Tuning a nanobody against a Fido domain protein

The target is a Fido domain-containing protein, or possibly one domain of it. The site is mostly helical, mixing hydrophobic side chains with several acidic ones.

Target sequence: MIIRLTCEAVIAINESVTGPDHGLDSRDLLESAVGEPFQTWGGDDFHPTLVEKAAVLLRGIASNHPFRDGNKRTSWLSCVNFLALNESPLDRAKIDPILAGHMVLNVVKGEISYQDVAVWLAEHLQ

Starting nanobody: EVQLVESGGGLVQAGGSLRLFCAASGFTVRGKLMAWLRQAPGKRREWVATIIGSIVTEYADSVKDRFTISRDNAKNTVSLQMNSLKPEDTAIYFCARKTLDRLGREAEVGDYWGQGTQVTVSS

Predicted starting complex, target first:
Amino acid sequence: MIIRLTCEAVIAINESVTGPDHGLDSRDLLESAVGEPFQTWGGDDFHPTLVEKAAVLLRGIASNHPFRDGNKRTSWLSCVNFLALNESPLDRAKIDPILAGHMVLNVVKGEISYQDVAVWLAEHLQ
Amino acid sequence: EVQLVESGGGLVQAGGSLRLFCAASGFTVRGKLMAWLRQAPGKRREWVATIIGSIVTEYADSVKDRFTISRDNAKNTVSLQMNSLKPEDTAIYFCARKTLDRLGREAEVGDYWGQGTQVTVSS
């Protein structure tokens, strides 16, 4: 059973990275991003694997831009926390944060597919 | 049908350079996670380098600062520039397209591999 990250958890992550400048501009856009990994048709997952769900969550927060600031950092940390919540934490020592930031930017631009982000996440699990 | 063909291997003296090429057919390399791996005689296959996107690159510690992975989307190829070669770099080098299995793990079954190209570094 895959445990979902709540909108409240994502808001708390955004507050932690933005501090006094935090702000949620659209709860609807946040709900859309948090819900997208779990979309189904007739009980079948659109994104059946844990790492695909994590990649879709990362793309959704970064692309939907629900926060005033820190959307890319929030998307990355939400992905990190989602994987950890599901007993598949990333090996943070293997990951250059600058390269992770470039990956987030490129998935938003459509230069990297979310499926290839998922492959990359799988290679960087503990 | 997915196919990867490596080329550019050969015999080179220690300290020399070589450039390997991987030609892809049946898919486009743009945006895909592509990797180089190598296997020396009697040893396990080891990861060498990965590229995803144009500038997201990662390298094994043993080759960092000596090897450069790149891609040419127009030619649908991935390259490995190898500088300051050492005898311990002697191996068959393989290009790979990495995928996931049905459980979302890095998959041996879902991976596509070329036939490999031999690199021999003489001391």
């Amino acid at each position: 059973m895959i445990i979902r990250l709540t909108c409240e958890a994502v808001i708390a992550i955004n507050e932690s990275v933005t501090g006094p400048d935090h702000g949620l501009d659209s709860r609807d856009l946040l709900e859309s991003a948090v819900g997208e990994p779990f979309q189904t048709w007739g009980g079948d997952d659109f994104h059946p694997t844990l790492v695909e769900k994590a990649a879709v969550l990362l793309r959704g927060i970064a692309s939907n831009h629900p926060f005033r600031d820190g959307n890319k950092r929030t998307s990355w940390l939400s992905c990190v926390n989602f994987l950890a919540l599901n007993e598949s934490p990333l090996d943070r020592a293997k990951i250059d944060p600058i390269l992770a930031g470039h990956m987030v930017l490129n998935v938003v631009k459509g230069e990297i597919s979310y499926q290839d982000v998922a492959v990359w996440l799988a290679e960087h699990l503990q | 049908e997915v196919q990867l063909v490596e080329s550019g291997g050969g015999l080179v003296q220690a300290g020399g350079s070589l450039r390997l090429f991987c030609a892809a057919s049946g898919f486009t390399v743009r945006g895909k996670l592509m990797a180089w791996l190598r296997q020396a005689p009697g040893k396990r296959r080891e990861w060498v380098a990965t590229i995803i996107g144009s500038i997201v690159t990662e390298y094994a510690d043993s080759v960092k600062d000596r090897f450069t992975i790149s891609r040419d989307n127009a030619k649908n190829t991935v390259s490995l520039q190898m500088n300051s070669l050492k005898p311990e770099d002697t191996a068959i080098y393989f290009c790979a397209r990495k995928t996931l299995d049905r459980l979302g793990r890095e998959a041996e079954v879902g991976d596509y591999w070329g036939q490999g190209t031999q690199v021999t570094v003489s001391s």

All structures and binding changes here come from computer predictions, not measurements. Residues are numbered sequentially along each chain, without an antibody scheme.

At the start, the binder's CDR1 loop sets Leu33 against target Val119 and Trp120. In CDR2, Ile55 and Val56 lean on target His102, while Glu58 hydrogen-bonds to target Trp120 and His124. In CDR3, Leu100 rests on target Val51, Ala118 and Val119. Each mutant is built from, and compared with, the parent sequence, meaning the best binder so far.

1. Is predicted binding lower or higher with serine in place of Glu58 and leucine in place of Lys98? Much lower, with no reliable docked arrangement. Serine is probably too short for glutamate's hydrogen bonds to target Trp120 and His124, and leucine removes a positive charge near target Glu123. Either could be responsible.

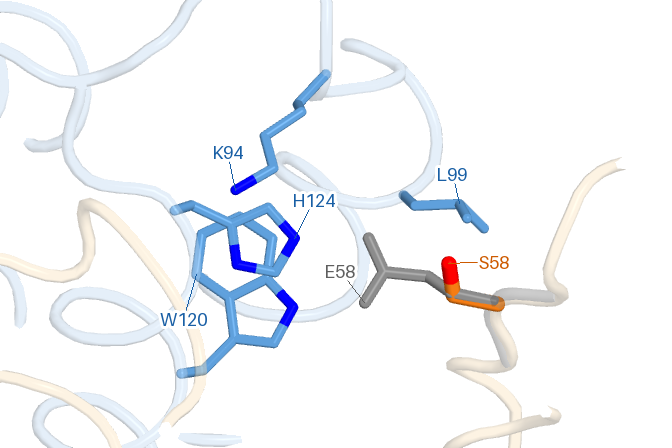
Serine (orange) in place of Glu58 (gray), overlaid on the parent's pose, with target Lys94, Leu99, Trp120 and His124 in blue. Only one of the repeated predictions is pictured each time, with dashes for its possible hydrogen bonds; the text counts only contacts that most of the models share.

2. Does tryptophan in place of Gly53 strengthen binding? No, predicted binding weakens and the binder's placement becomes uncertain. This CDR2 glycine only grazes target Ile112, and there may be no room for a large ring.

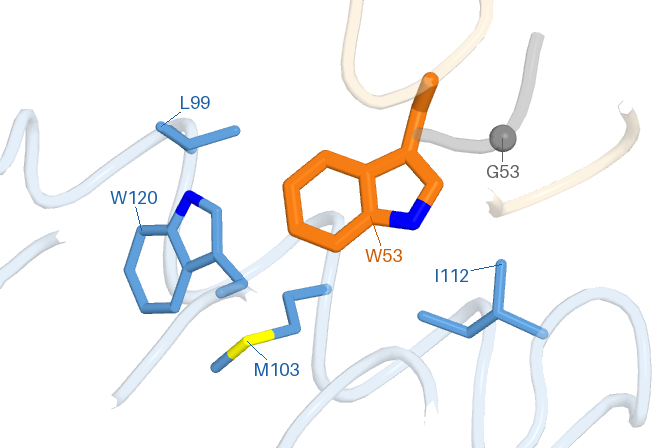
Tryptophan in place of Gly53, with target Leu99, Met103, Ile112 and Trp120.

3. Is it worth putting glycine in place of Lys32 and aspartate in place of Ile55? Probably not; binding is predicted to fall sharply, and no convincing complex emerges. CDR1 loses a positive charge near target Asp116, while a carboxylate replaces the hydrophobic group on target His102. The effects cannot be separated.

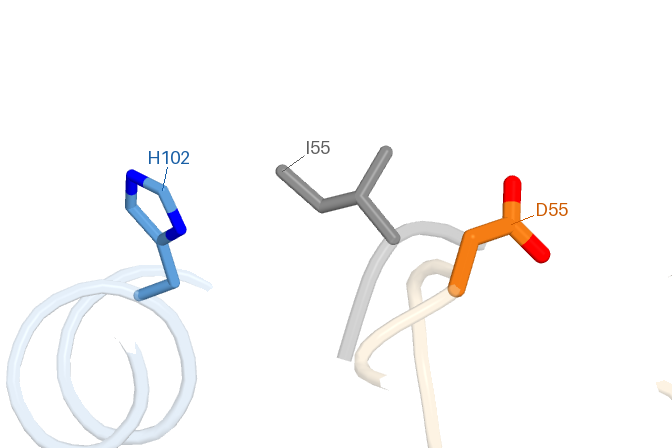
Aspartate in place of Ile55, overlaid on the parent's pose, with target His102.

4. For predicted affinity, is asparagine in place of Gly31 with tyrosine in place of Thr50 enhancing, neutral or detrimental? Strongly detrimental, leaving the docking unresolved. Binder Gly31 skims the target around Glu111 and Ile112, and Thr50 just reaches target Glu123. Either larger replacement might crowd the interface.

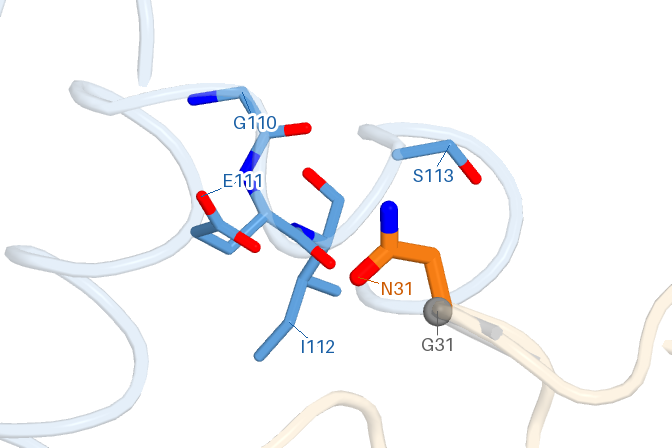
Asparagine in place of Gly31, overlaid on the parent's pose, with target Gly110 through Ser113.

5. Does modelled binding fall or rise with arginine in place of Gly31 and leucine in place of Glu106? It falls. Adding a positive charge near target Glu111 and removing a negative one beside target Glu123 both look sensible, but there is no dependable structure to explain the result.

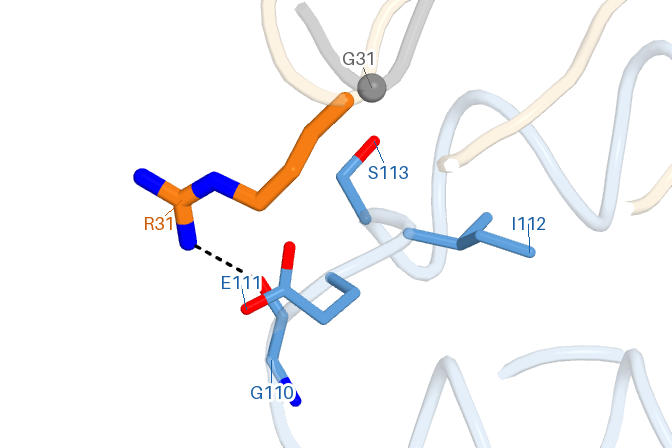
Arginine in place of Gly31, with target Gly110 through Ser113.

6. Does serine in place of Lys32 tighten binding? No, it is predicted to loosen, and the binder has no clear position. Although the lysine makes little contact with target Asp116, its charge may attract that acid from a distance.

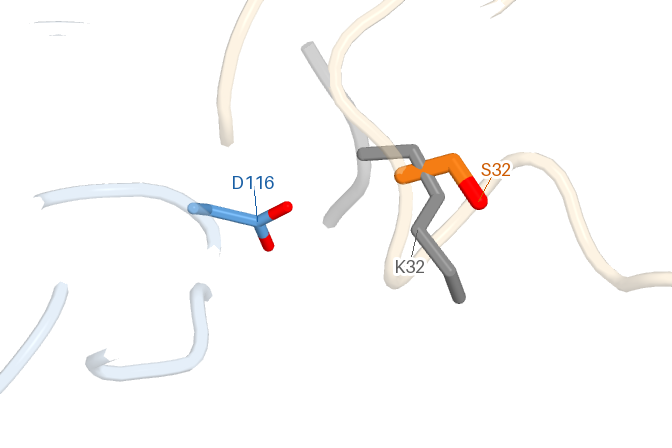
Serine in place of Lys32, with target Asp116.

7. Are serine in place of Ile55 and isoleucine in place of Thr57 worthwhile? Probably, yes; a gain in binding is predicted. Position 55 trades packing on target His102 for a hydrogen bond to target Asn106, a natural partner for a hydroxyl. Position 57 still only brushes target Leu99. Binder Glu58 now rests on that leucine, while binder Arg30 loses its salt bridge to target Glu111. Neither mutation can be credited alone, and both enter the parent sequence.

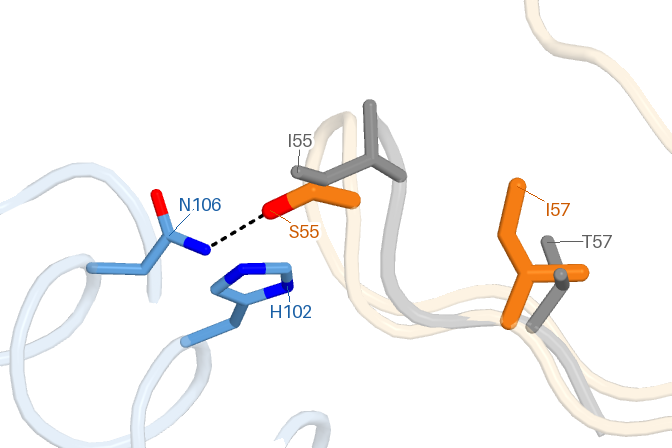
Serine in place of Ile55 and isoleucine in place of Thr57, with target His102 and Asn106.

8. Would you call methionine in place of Ser54 with glutamine in place of Arg102 enhancing, neutral or detrimental? Severely detrimental to predicted affinity, with no trustworthy pose. In this parent, CDR3's Arg102 lies against target Pro48 and Thr49 and forms a salt bridge to target Glu52, which neutral glutamine cannot do. Methionine's added bulk near target Glu111 could equally be the cause.

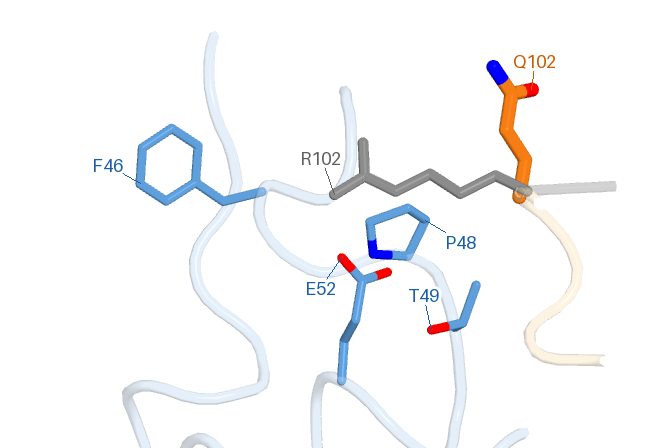
Glutamine in place of Arg102, overlaid on the parent's pose, with target Phe46, Pro48, Thr49 and Glu52.

9. Is binding expected to be lower or higher with valine in place of Glu106? Higher. The CDR3 glutamate only grazes target Thr49, whereas valine nestles against target Ala122 and Glu123. A compact, uncharged group probably sits more easily beside that acid. Val106 joins the parent sequence.

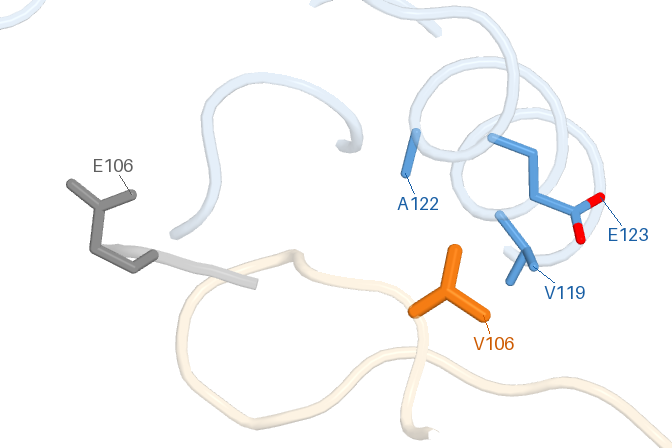
Valine in place of Glu106, with the old binder overlaid on the new pose, beside target Val119, Ala122 and Glu123.

10. Do tyrosine in place of Glu58 and glutamate in place of Gly104 strengthen binding? No, predicted binding is far weaker and the complex is poorly defined. Tyrosine may disrupt the hydrogen bonds to target Trp120 and His124, while glutamate adds bulk and charge where glycine skims target Thr49, Val51 and Ala122.

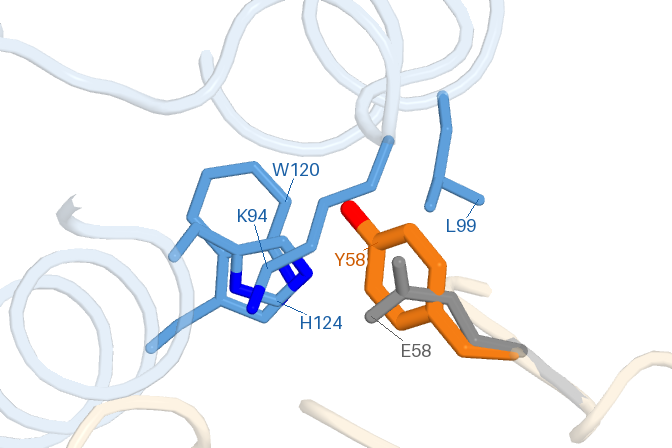
Tyrosine in place of Glu58, overlaid on the parent's pose, with target Lys94, Leu99, Trp120 and His124.

11. Is it worth trying leucine in place of Ile52 and isoleucine in place of Val56? Probably, yes; binding is predicted to improve. Position 52 keeps target Ile112 and exchanges target Asp116 for Trp120. Position 56 keeps target His102 and Met103 but no longer presses on Leu99. A better hydrophobic fit may outweigh the lost salt bridge between binder Arg97 and target Asp116. Both mutations are carried forward.

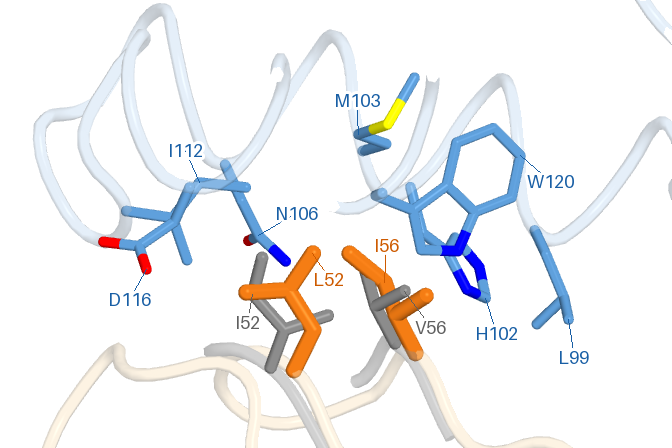
Leucine in place of Ile52 and isoleucine in place of Val56, with target residues including His102, Met103, Ile112 and Trp120.

12. Is isoleucine in place of Glu58 enhancing, neutral or detrimental? Detrimental to computed affinity. Isoleucine cannot accept hydrogen bonds from target Trp120 and His124, and it scarcely reaches them or Leu99. New packing between binder Val106 and target Val119 apparently does not compensate.

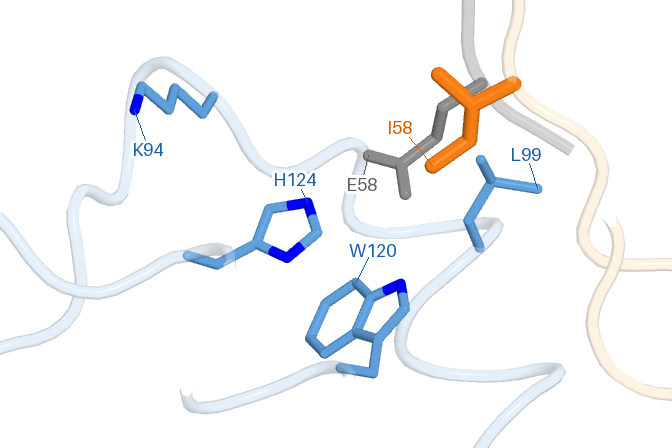
Isoleucine in place of Glu58, with target Lys94, Leu99, Trp120 and His124.

13. Is predicted binding lower or higher with tryptophan in place of Leu100 and glutamine in place of Arg102? Far lower, without a credible docking. Binder Leu100 fits among target Val51, Glu52, Ala118 and Val119, whereas Arg102 now only brushes target Thr49. An oversized tryptophan is a plausible cause, though it is not tested alone.

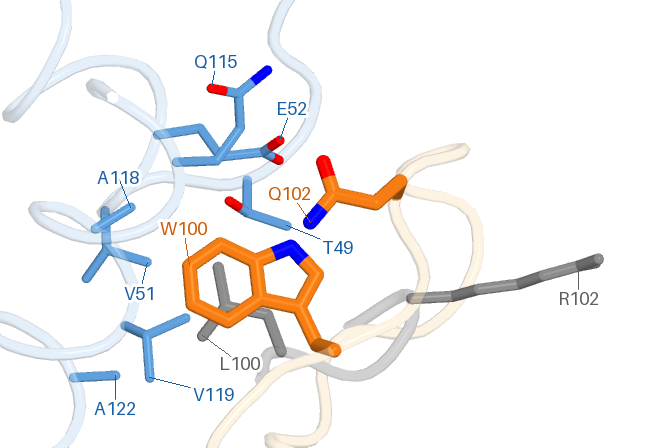
Tryptophan in place of Leu100 and glutamine in place of Arg102, with target residues including Thr49, Val51, Ala118 and Val119.

14. Do alanine in place of Gly53 and glutamate in place of Leu103 strengthen binding? No, predicted binding stays about the same. Alanine lightly touches target Asn106 and Ile112, position 103 stays at the fringe near target Thr49, and binder Ile56 gains contact with target Asn106. A methyl group seems to fit where tryptophan does not. The parent sequence is unchanged.

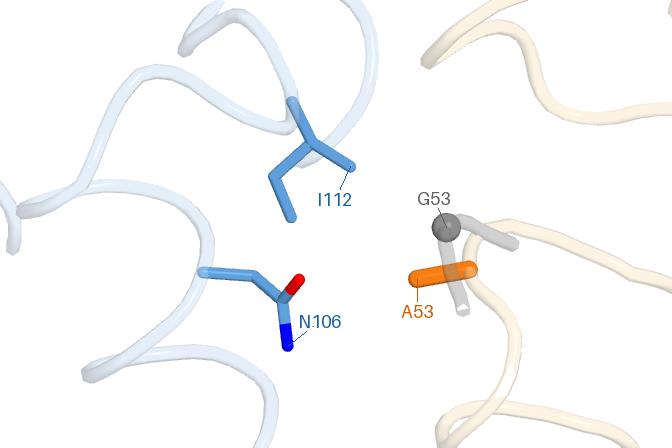
Alanine in place of Gly53, with target Asn106 and Ile112.

15. Would methionine in place of Glu58 pay off? Probably not; a large drop in binding is predicted. Methionine lies against target His124 but gives up both hydrogen bonds and the packing on target Leu99, although binder Val106 again gains target Val119. Similar length appears to be no substitute for a carboxylate.

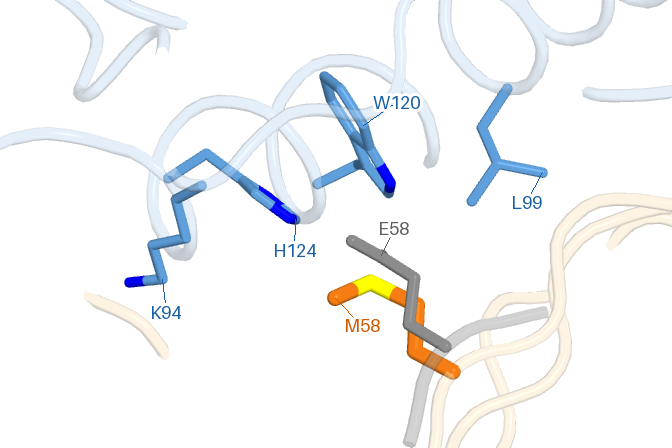
Methionine in place of Glu58, with target Lys94, Leu99, Trp120 and His124.

16. How would you classify glycine in place of Lys98: enhancing, neutral or detrimental? Highly detrimental to predicted affinity, with the binder's placement in doubt. In this parent, the CDR3 lysine lies along target Glu123 and forms a salt bridge with it. Glycine offers neither interaction and may also loosen the loop.

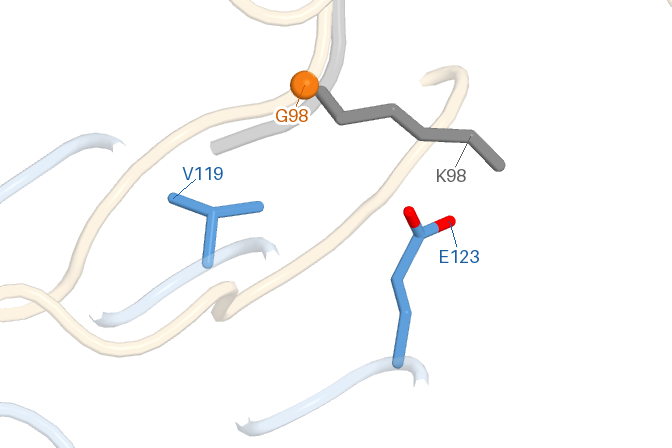
Glycine in place of Lys98, overlaid on the parent's pose, with target Val119 and Glu123.

17. Is modelled binding lower or higher with lysine in place of Ser55? Neither; it is essentially the same. Serine now rests on target His102, as does lysine, suggesting room for different lengths. Binder Arg97 regains its salt bridge to target Asp116 without net benefit, and Ser55 stays.

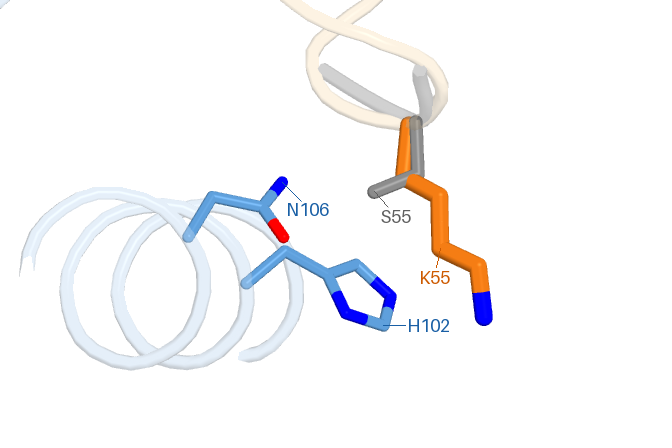
Lysine in place of Ser55, with target His102 and Asn106.

18. Do glutamate in place of Arg102 and histidine in place of Leu103 strengthen binding? No, little change is expected, and neither is kept. Both positions only skim target Thr49, before and after. Tolerance of a charge reversal hints that the mutants with glutamine at 102 suffer from their other mutations, although mutant 8 also has a salt bridge to lose.

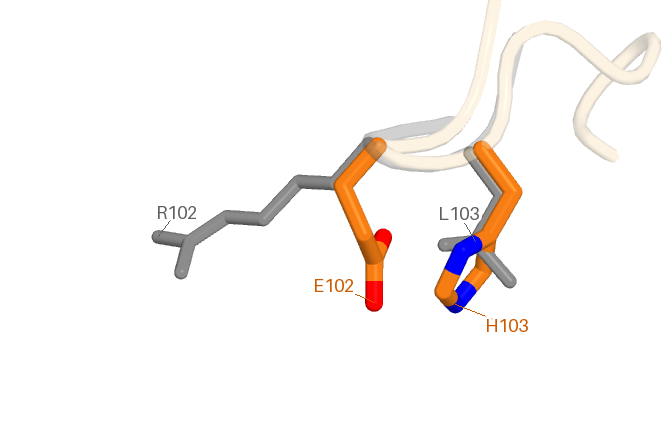
Glutamate in place of Arg102 and histidine in place of Leu103, with no target residue near enough to draw.

The best design overall is mutant 11, carrying Leu52, Ser55, Ile56, Ile57 and Val106. It ranks far above the start in predicted binding, and its interface is modelled with confidence.

Final sequence: EVQLVESGGGLVQAGGSLRLFCAASGFTVRGKLMAWLRQAPGKRREWVATILGSSIIEYADSVKDRFTISRDNAKNTVSLQMNSLKPEDTAIYFCARKTLDRLGRVAEVGDYWGQGTQVTVSS

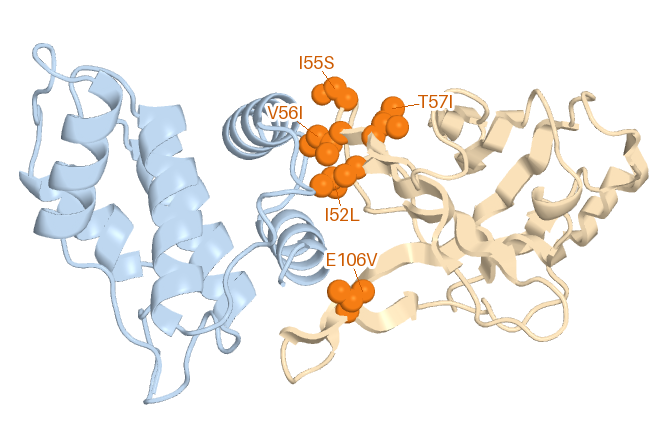
The final complex, with the target pale blue, the binder pale orange and side chains that differ from the start as orange spheres.

What, then, does this target want? The predictions most clearly favor glutamate at binder position 58, hydrogen-bonding to target Trp120 and His124, and lysine at 98, paired with target Glu123. They also favor keeping Lys32, despite its slight contact.

Around these, they favor moderately sized hydrophobic side chains: Leu52 with Ile56 against target Ile112, Trp120, His102 and Met103, and Val106 against target Ala122 and Glu123. Binder Leu33 and Leu100 complete the packing around target Val119, though neither is tested alone. Positions 55, 102 and 103 allow some variety.

The predictions argue against hydrophobic replacements for Glu58, stripping away either lysine, and a bulky ring at 53. Enlarging binder positions 31, 50, 54, 100 or 104, or placing aspartate at 55, also looks risky, but that evidence comes only from paired mutations.